Designing a nanobody against a Listeria GntR family regulator

How can one protein surface meet exposed hydrocarbon, charged side chains and a stretch of open backbone all at once? That is the problem this site on a GntR family transcriptional regulator from Listeria poses for a nanobody.

The target sequence is: MENRKRRLEETAYNYILAQIINGTLKPGDFVNQRELADTLNMSRTPIKSALSQLAGEGYIRILPYNGTFVAYKHEAFGNGEGRL

The starting nanobody is: QVQLVESGGGLVQAGGSLRLSCAASGLTSSIHINAWFRRAPGKEREFVAAIKHSGGTTYYADSVKGRFTISRDHAKNTVSLQMNSLRPEDTAVYYCAAMVRRLSSSTGQYETIMYWGQGTRVTVSA

Backbone model:
Amino acid sequence: MENRKRRLEETAYNYILAQIINGTLKPGDFVNQRELADTLNMSRTPIKSALSQLAGEGYIRILPYNGTFVAYKHEAFGNGEGRL
Amino acid sequence: QVQLVESGGGLVQAGGSLRLSCAASGLTSSIHINAWFRRAPGKEREFVAAIKHSGGTTYYADSVKGRFTISRDHAKNTVSLQMNSLRPEDTAVYYCAAMVRRLSSSTGQYETIMYWGQGTRVTVSA
């Protein structure tokens, strides 16, 4: 049971992180838990766990009003002034 | 806190290969993910490849899968992009990026900061 729960959480974590890294989910985008659960064919419990982990790592913000959004920040090295 | 410098760009014929390198300096132990993005003339910047430092999981854009390989050398704080079977549509400025995890003093929470290099130009001639 714990190994299956961990595998689902890892699957959700890696999928969501990949979406953030590749730019499909951009800073400021809402993260829809129901859509993720449907896409990954799993309940919302492992989705919530994955989002909590991503929030603790600074990729996501979970707000008190039930908003979850992508929240990483940009700092440029050299001449990266707004050229993201 | 983190500086990134790309190298290895240049002119190459279609079907050829290039290896890009990215040297990281500063607080490099804070880097969780290294990535490559590219910007072709007249287009928006697009994702190419990424590697997580923990576990080494790699991610690739569909357009480069099977042709490009991202790797890192932890000891040297470098990330490489091996580009094989190059095509004219791979012509772009390639940017190294790093996602750095940092504890915010104002919120007490971890935040992720993306740093960018200055870019290296790759031209693939027909």
């Amino acid at each position: 049971m714990e190994n299956r729960k961990r595998r689902l959480e890892e699957t959700a974590y890696n999928y969501i992180l990949a979406q953030i890294i590749n730019g499909t989910l951009k800073p400021g985008d809402f993260v829809n838990q129901r859509e993720l659960a449907d896409t990954l064919n799993m309940s919302r419990t492992p989705i919530k766990s994955a989002l909590s982990q991503l929030a603790g790592e600074g990729y996501i913000r979970i707000l008190p009003y039930n908003g979850t959004f992508v929240a990483y920040k940009h700092e440029a090295f050299g001449n990266g002034e707004g050229r993201l | 806190q983190v500086q990134l410098v790309e190298s290895g760009g240049g002119l190459v014929q279609a079907g050829g290969s290039l290896r890009l390198s990215c040297a990281a300096s500063g607080l490099t132990s804070s880097i969780h993910i290294n990535a490559w993005f590219r910007r072709a003339p007249g287009k928006e910047r697009e994702f190419v490849a990424a590697i997580k430092h923990s576990g080494g999981t790699t991610y690739y854009a569909d357009s480069v899968k099977g042709r490009f390989t991202i790797s890192r050398d932890h000891a040297k704080n470098t990330v490489s992009l091996q580009m094989n079977s190059l095509r004219p549509e791979d012509t772009a400025v390639y940017y190294c990026a790093a996602m750095v995890r940092r504890l915010s003093s104002s919120t007490g929470q971890y935040e992720t900061i993306m740093y960018w290099g200055q870019g290296t130009r790759v031209t693939v001639s027909a």

Numbering runs sequentially along each chain and follows no antibody scheme. Structures and binding changes alike come from computer prediction, and none is measured.

At the outset, the binder's CDR1, CDR2 and framework Phe47 cover a target helix bearing Leu17, Ala18 and Ile21, while CDR3 runs alongside target Tyr72 to Glu75. Both chains have a Tyr59, so watch which is meant. Each variant is made from, and compared with, the best design so far.

Problem: What happens when CDR3 takes two more polar side chains, I113R and M114H?

Solution: The pair is predicted to be neutral and is not kept. Position 114 moves its backbone hydrogen bonds from target Lys73 and Glu75 to His74 and Ala76, and binder Glu111 loses its salt bridge to Lys73. The backbone pairing seems able to slide at little net cost.

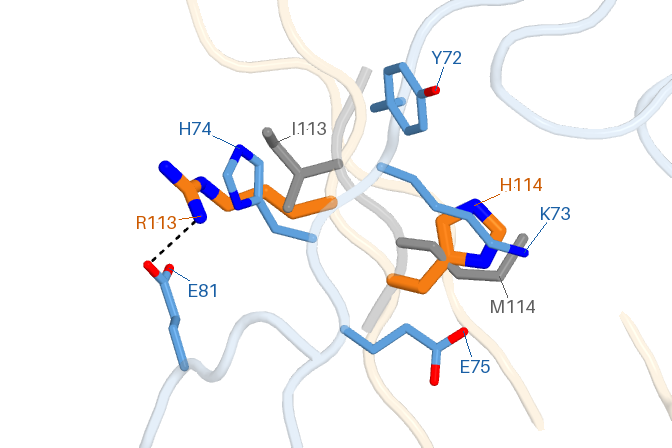
I113R and M114H are shown by target Tyr72 to Glu75, with old side chains gray, new ones orange and target residues blue. The close-ups each come from a single predicted structure, whose polar contacts are dashed; the text counts only contacts that most of the models share.

Problem: How does CDR1 respond to H32I with I33Y?

Solution: The variant comes out behind in the prediction, with no reliable placement. Binder His32 only grazes target Tyr59, whereas Ile33 sits against target Leu17, Ile21 and Tyr59. A tyrosine may crowd that patch, though either mutation could be responsible.

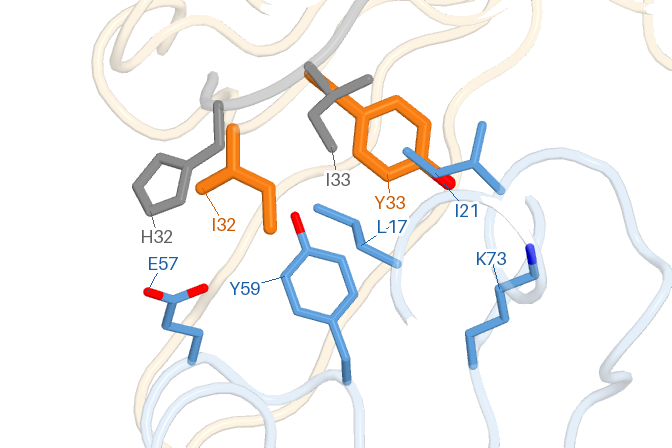
H32I and I33Y appear with target Leu17, Ile21 and Tyr59.

Problem: What about Y59R in CDR2 together with Y115F in CDR3?

Solution: The predicted loss is large, and the binding geometry becomes uncertain. Arginine puts a charge where binder Tyr59 covers target Ala18 and Ile21, while phenylalanine lacks the hydroxyl that Tyr115 can offer target Glu75. The two effects cannot be separated here.

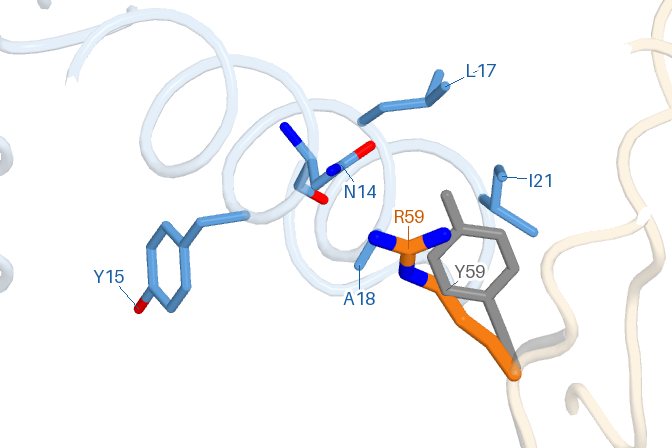
Y59R is laid onto the earlier pose beside target Asn14, Ala18 and Ile21.

Problem: Does R102Y, trading a CDR3 charge for a ring, matter?

Solution: The calculation finds little difference. Neither side chain holds a steady contact with the target. Binder Tyr115 loses its hydrogen bond to target Glu75 without evident penalty.

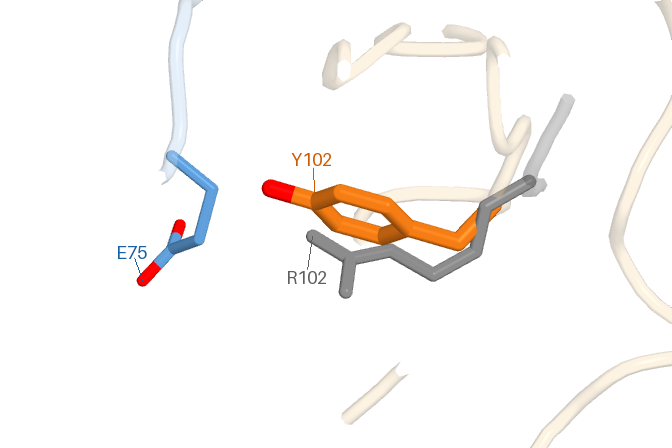
R102Y is shown with target Glu75.

Problem: What does the opposite exchange, Y115R, do further along CDR3?

Solution: It comes out level. A salt bridge to target Glu75 replaces the tyrosine's hydrogen bond and packing. Pairing charges means stripping water from them, which may cancel the attraction.

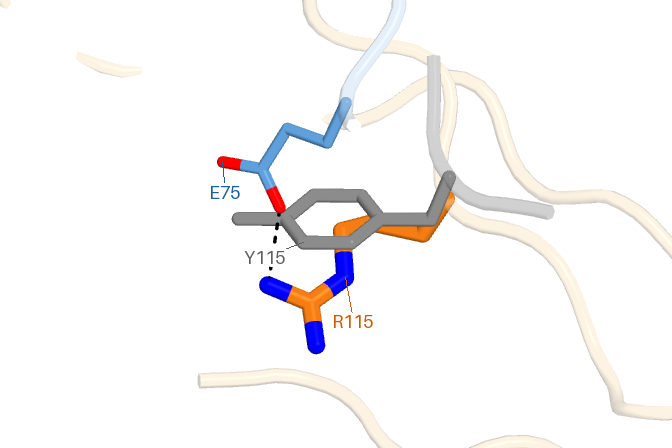
Y115R appears beside target Glu75.

Problem: Can lysine stand in for arginine in CDR3, as R101K?

Solution: The swap is predicted to be neutral, so the starting nanobody remains the best design so far. Both long, positive side chains rest against target Glu57.

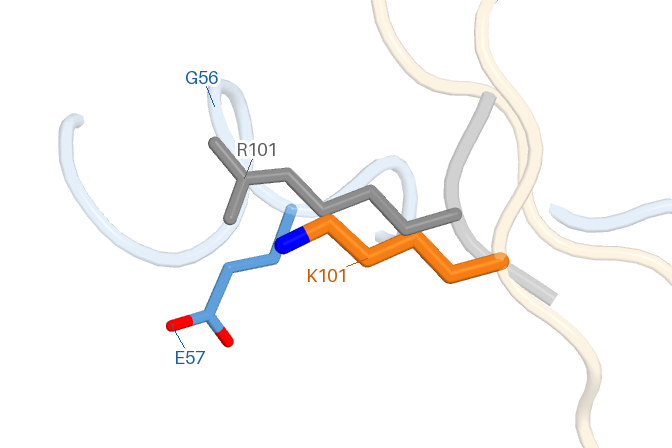
R101K is drawn with target Gly56 and Glu57.

Problem: What follows when T112Y enlarges a CDR3 side chain?

Solution: It is predicted to strengthen binding and is carried forward. Like threonine, tyrosine hydrogen bonds to the backbone of target Glu57 and touches target Tyr59, but it leans on Gly58 and Lys73 in place of Tyr72. The nanobody shifts, pairing its backbone with target His74 and Ala76. Added nonpolar surface may explain the gain, although the shift complicates that reading.

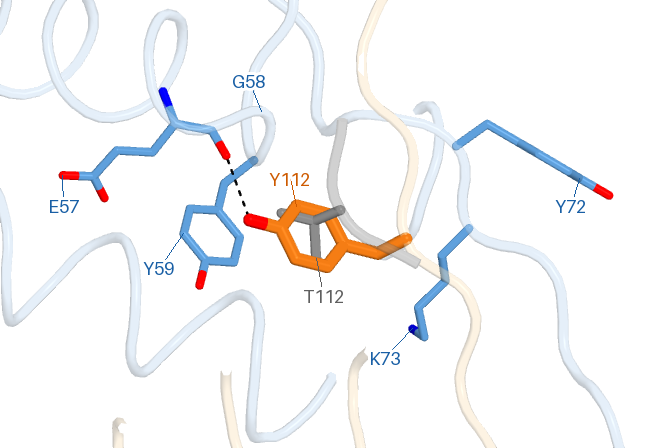
T112Y is shown among target Glu57, Gly58, Tyr59, Tyr72 and Lys73.

Problem: How do two aromatic replacements fare, H32Y in CDR1 and K52F in CDR2?

Solution: They are strongly disfavored by the calculation, which yields no dependable arrangement. In the best design so far, binder Lys52 hydrogen bonds to target Tyr13 and lies along Leu17. Phenylalanine cannot make that bond, but the larger ring at 32 may also contribute.

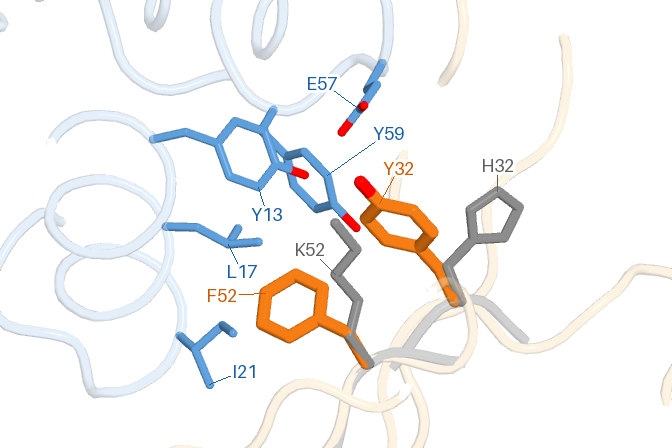
H32Y and K52F are overlaid on the earlier pose with target Tyr13, Leu17 and Tyr59.

Problem: What is the effect of Y59L in CDR2?

Solution: It is predicted to weaken binding. Binder Tyr59 now hydrogen bonds to target Asn14 and covers Asn14, Ala18 and Ile21, while leucine reaches only Leu17 and Ala18. This helix appears to prefer a broad ring with a polar tip.

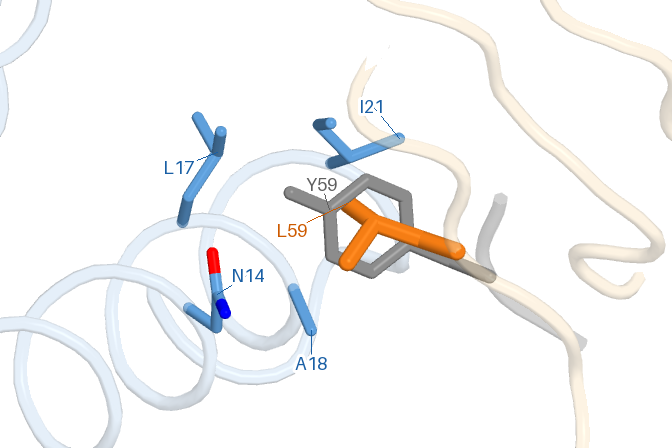
Y59L appears against target Asn14, Leu17, Ala18 and Ile21.

Problem: Suppose K52M in CDR2 and R102S in CDR3 remove two positive charges. What then?

Solution: The variant falls far behind in the prediction and cannot be placed with confidence. Methionine resembles lysine in shape but lacks the amine that bonds to target Tyr13. Since binder Arg102 has no steady partner and tolerates tyrosine, position 52 is the likelier cause, though it is not tested alone.

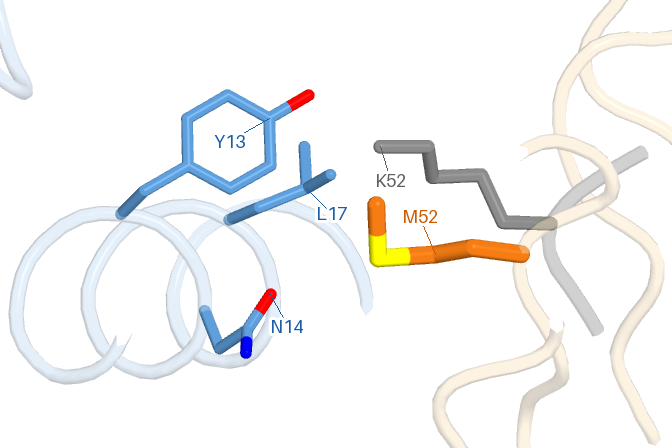
K52M is drawn with target Tyr13, Asn14 and Leu17.

Problem: How does CDR3 take an acid, Y112E?

Solution: The mutation is predicted to be highly deleterious, leaving no trustworthy pose. A carboxylate replaces the ring lying on target Gly58 and Tyr59, and may be both costly to bury and repelled by target Glu57.

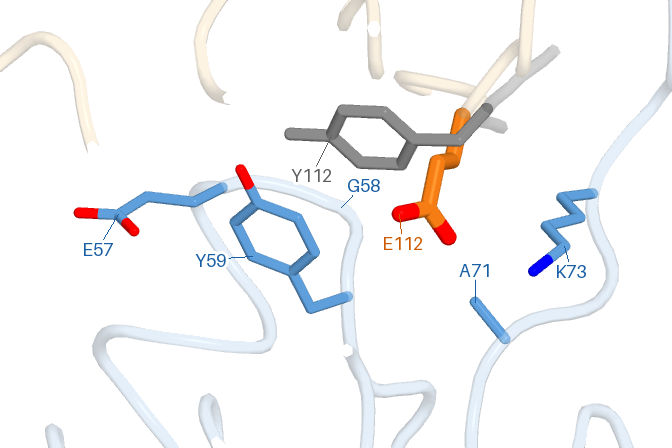
Y112E is shown near target Glu57, Gly58, Tyr59 and Lys73.

Problem: And if Y112F removes the hydroxyl from that ring?

Solution: Predicted binding is essentially unchanged, and tyrosine stays. Phenylalanine gives up the hydrogen bond to target Glu57 but still contacts target Gly58, Tyr59 and Lys73, suggesting that packing matters more than the hydroxyl.

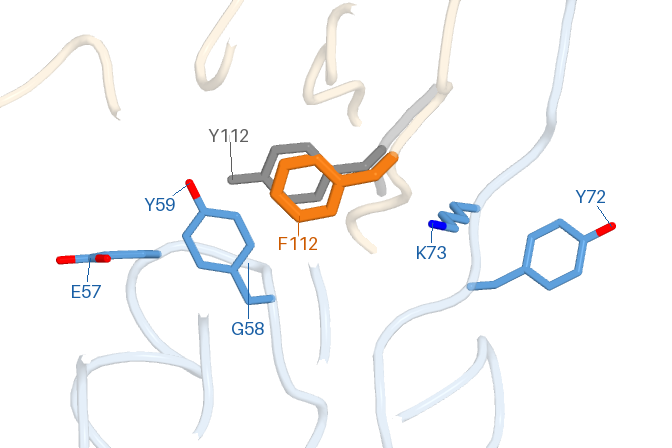
Y112F appears with target Glu57, Gly58, Tyr59 and Lys73.

Problem: How does CDR1 take an acid, H32D?

Solution: It brings a predicted gain and is kept. Where histidine merely brushes target Tyr59, aspartate presses against it and forms a hydrogen bond. It also lies near the like charge of target Glu57, but binder Lys52 trades its bond to target Tyr13 for a salt bridge with Glu57, which may offset the repulsion.

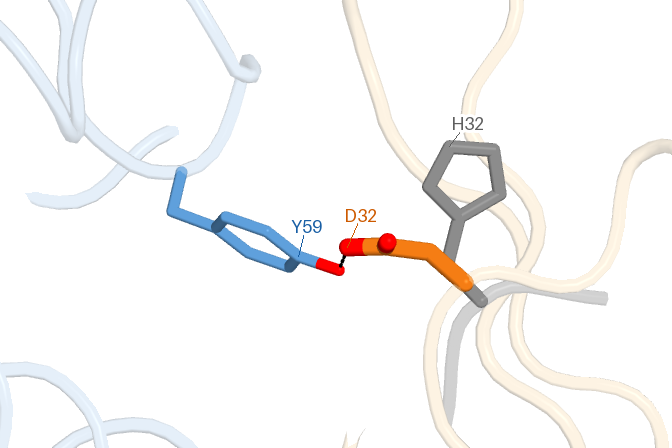
H32D is shown beside target Tyr59.

Problem: What comes of combining N34T in CDR1 with M99W in CDR3?

Solution: The pair is favored by the calculation, and both mutations go forward. Methionine touches target Tyr59 alone, whereas tryptophan spans that ring and Ile21. Position 34 makes no lasting target contact before or after. Fuller coverage of the nonpolar patch is a plausible cause, but threonine could help indirectly.

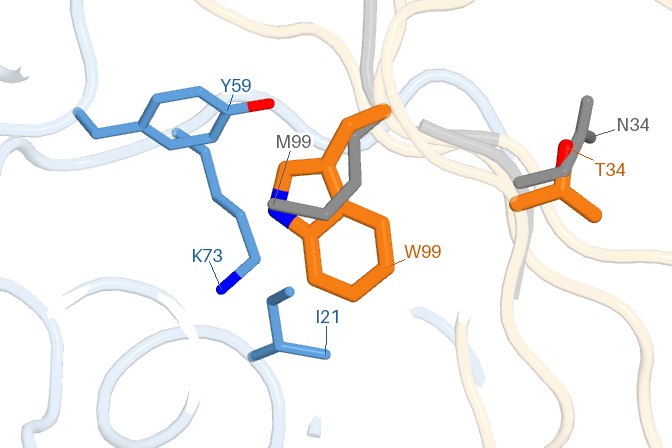
M99W and N34T appear with target Ile21, Tyr59 and Lys73.

Problem: What does a smaller aromatic, W99Y, do there?

Solution: It ties in the prediction, and tryptophan is retained. Tyrosine only skims target Ile21 and Tyr59, while binder Lys52 regains its bond to target Tyr13. Either such adjustments compensate, or tryptophan's packing matters less than it appears to.

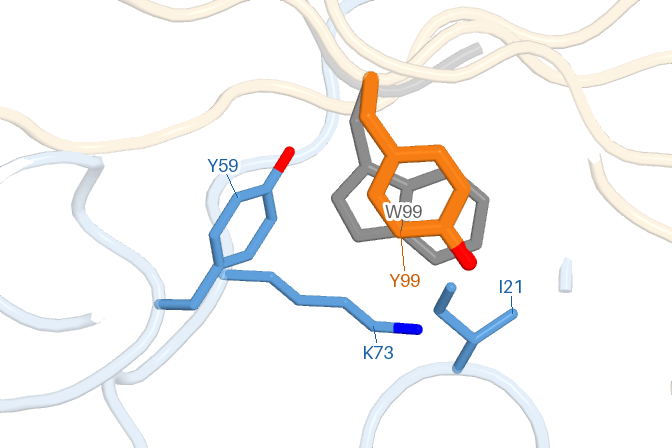
W99Y is drawn with target Ile21, Tyr59 and Lys73.

Problem: How does a short, branched side chain fare in CDR3, as R101V?

Solution: The result is a predicted loss. Arginine has only a glancing contact with target Glu57 at this stage, and valine settles on target Tyr59. Binder Tyr110 and Tyr112 lose hydrogen bonds to target Arg61 and Glu57, respectively. Given the earlier tolerance of lysine, positive charge near Glu57 may be what counts.

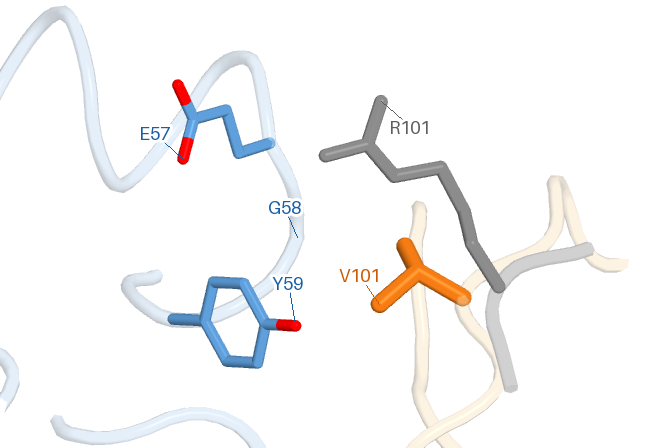
R101V is shown with target Glu57, Gly58 and Tyr59.

Problem: What about a branched side chain elsewhere in CDR3, Y112I?

Solution: It comes out ahead in the prediction and is adopted. Isoleucine drops the hydrogen bond to target Glu57, keeps contact with target Gly58 and Tyr59, and adds Tyr72. Its backbone partner returns from His74 to Lys73, and binder Trp99 now reaches Tyr72 too. A compact hydrocarbon may fit here better than a ring.

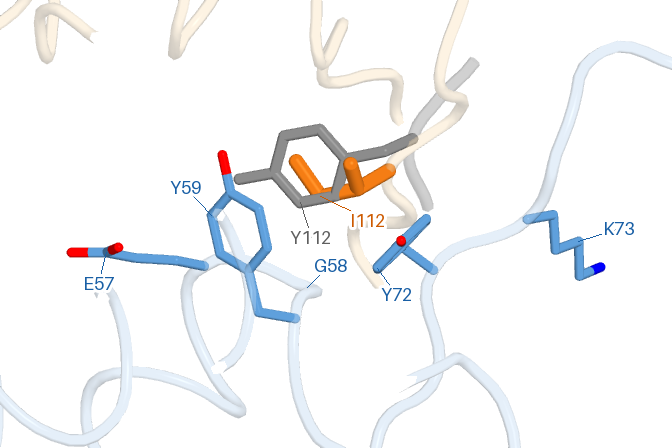
Y112I appears among target Gly58, Tyr59, Tyr72 and Lys73.

The best design overall carries H32D, N34T, M99W and T112I, and is predicted to be far ahead of the start. Its sequence is: QVQLVESGGGLVQAGGSLRLSCAASGLTSSIDITAWFRRAPGKEREFVAAIKHSGGTTYYADSVKGRFTISRDHAKNTVSLQMNSLRPEDTAVYYCAAWVRRLSSSTGQYEIIMYWGQGTRVTVSA

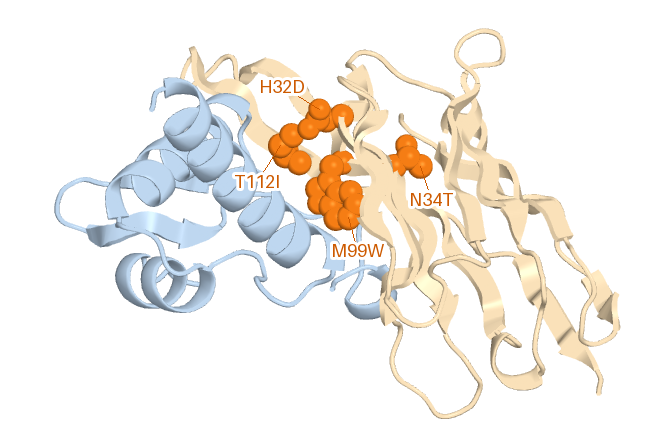
The final complex shows the target in pale blue and the binder in pale orange, with side chains that differ from the start as orange spheres.

What, then, does this target want? The predictions favor nonpolar cover for target Leu17, Ile21, Tyr59 and Tyr72, supplied by binder Ile33, Phe47, an aromatic at 99 and a hydrophobic residue at 112, best of all isoleucine. Alongside these, binder residues 112 and 114 pair their backbones with target Lys73 and Glu75.

Around that core, the calculations favor specific polar partners: aspartate at 32 for target Tyr59, lysine at 52 for target Tyr13 and Glu57, tyrosine at 59 for target Asn14, and a positive side chain at 101 near target Glu57. Binder positions 102, 113, 114 and 115 accept the replacements tried without predicted benefit. The predictions argue against an acid at 112, valine at 101 and leucine at binder 59. They also discourage enlarging Ile33, putting arginine at 59 or making Lys52 nonpolar, although that evidence comes only from paired mutations.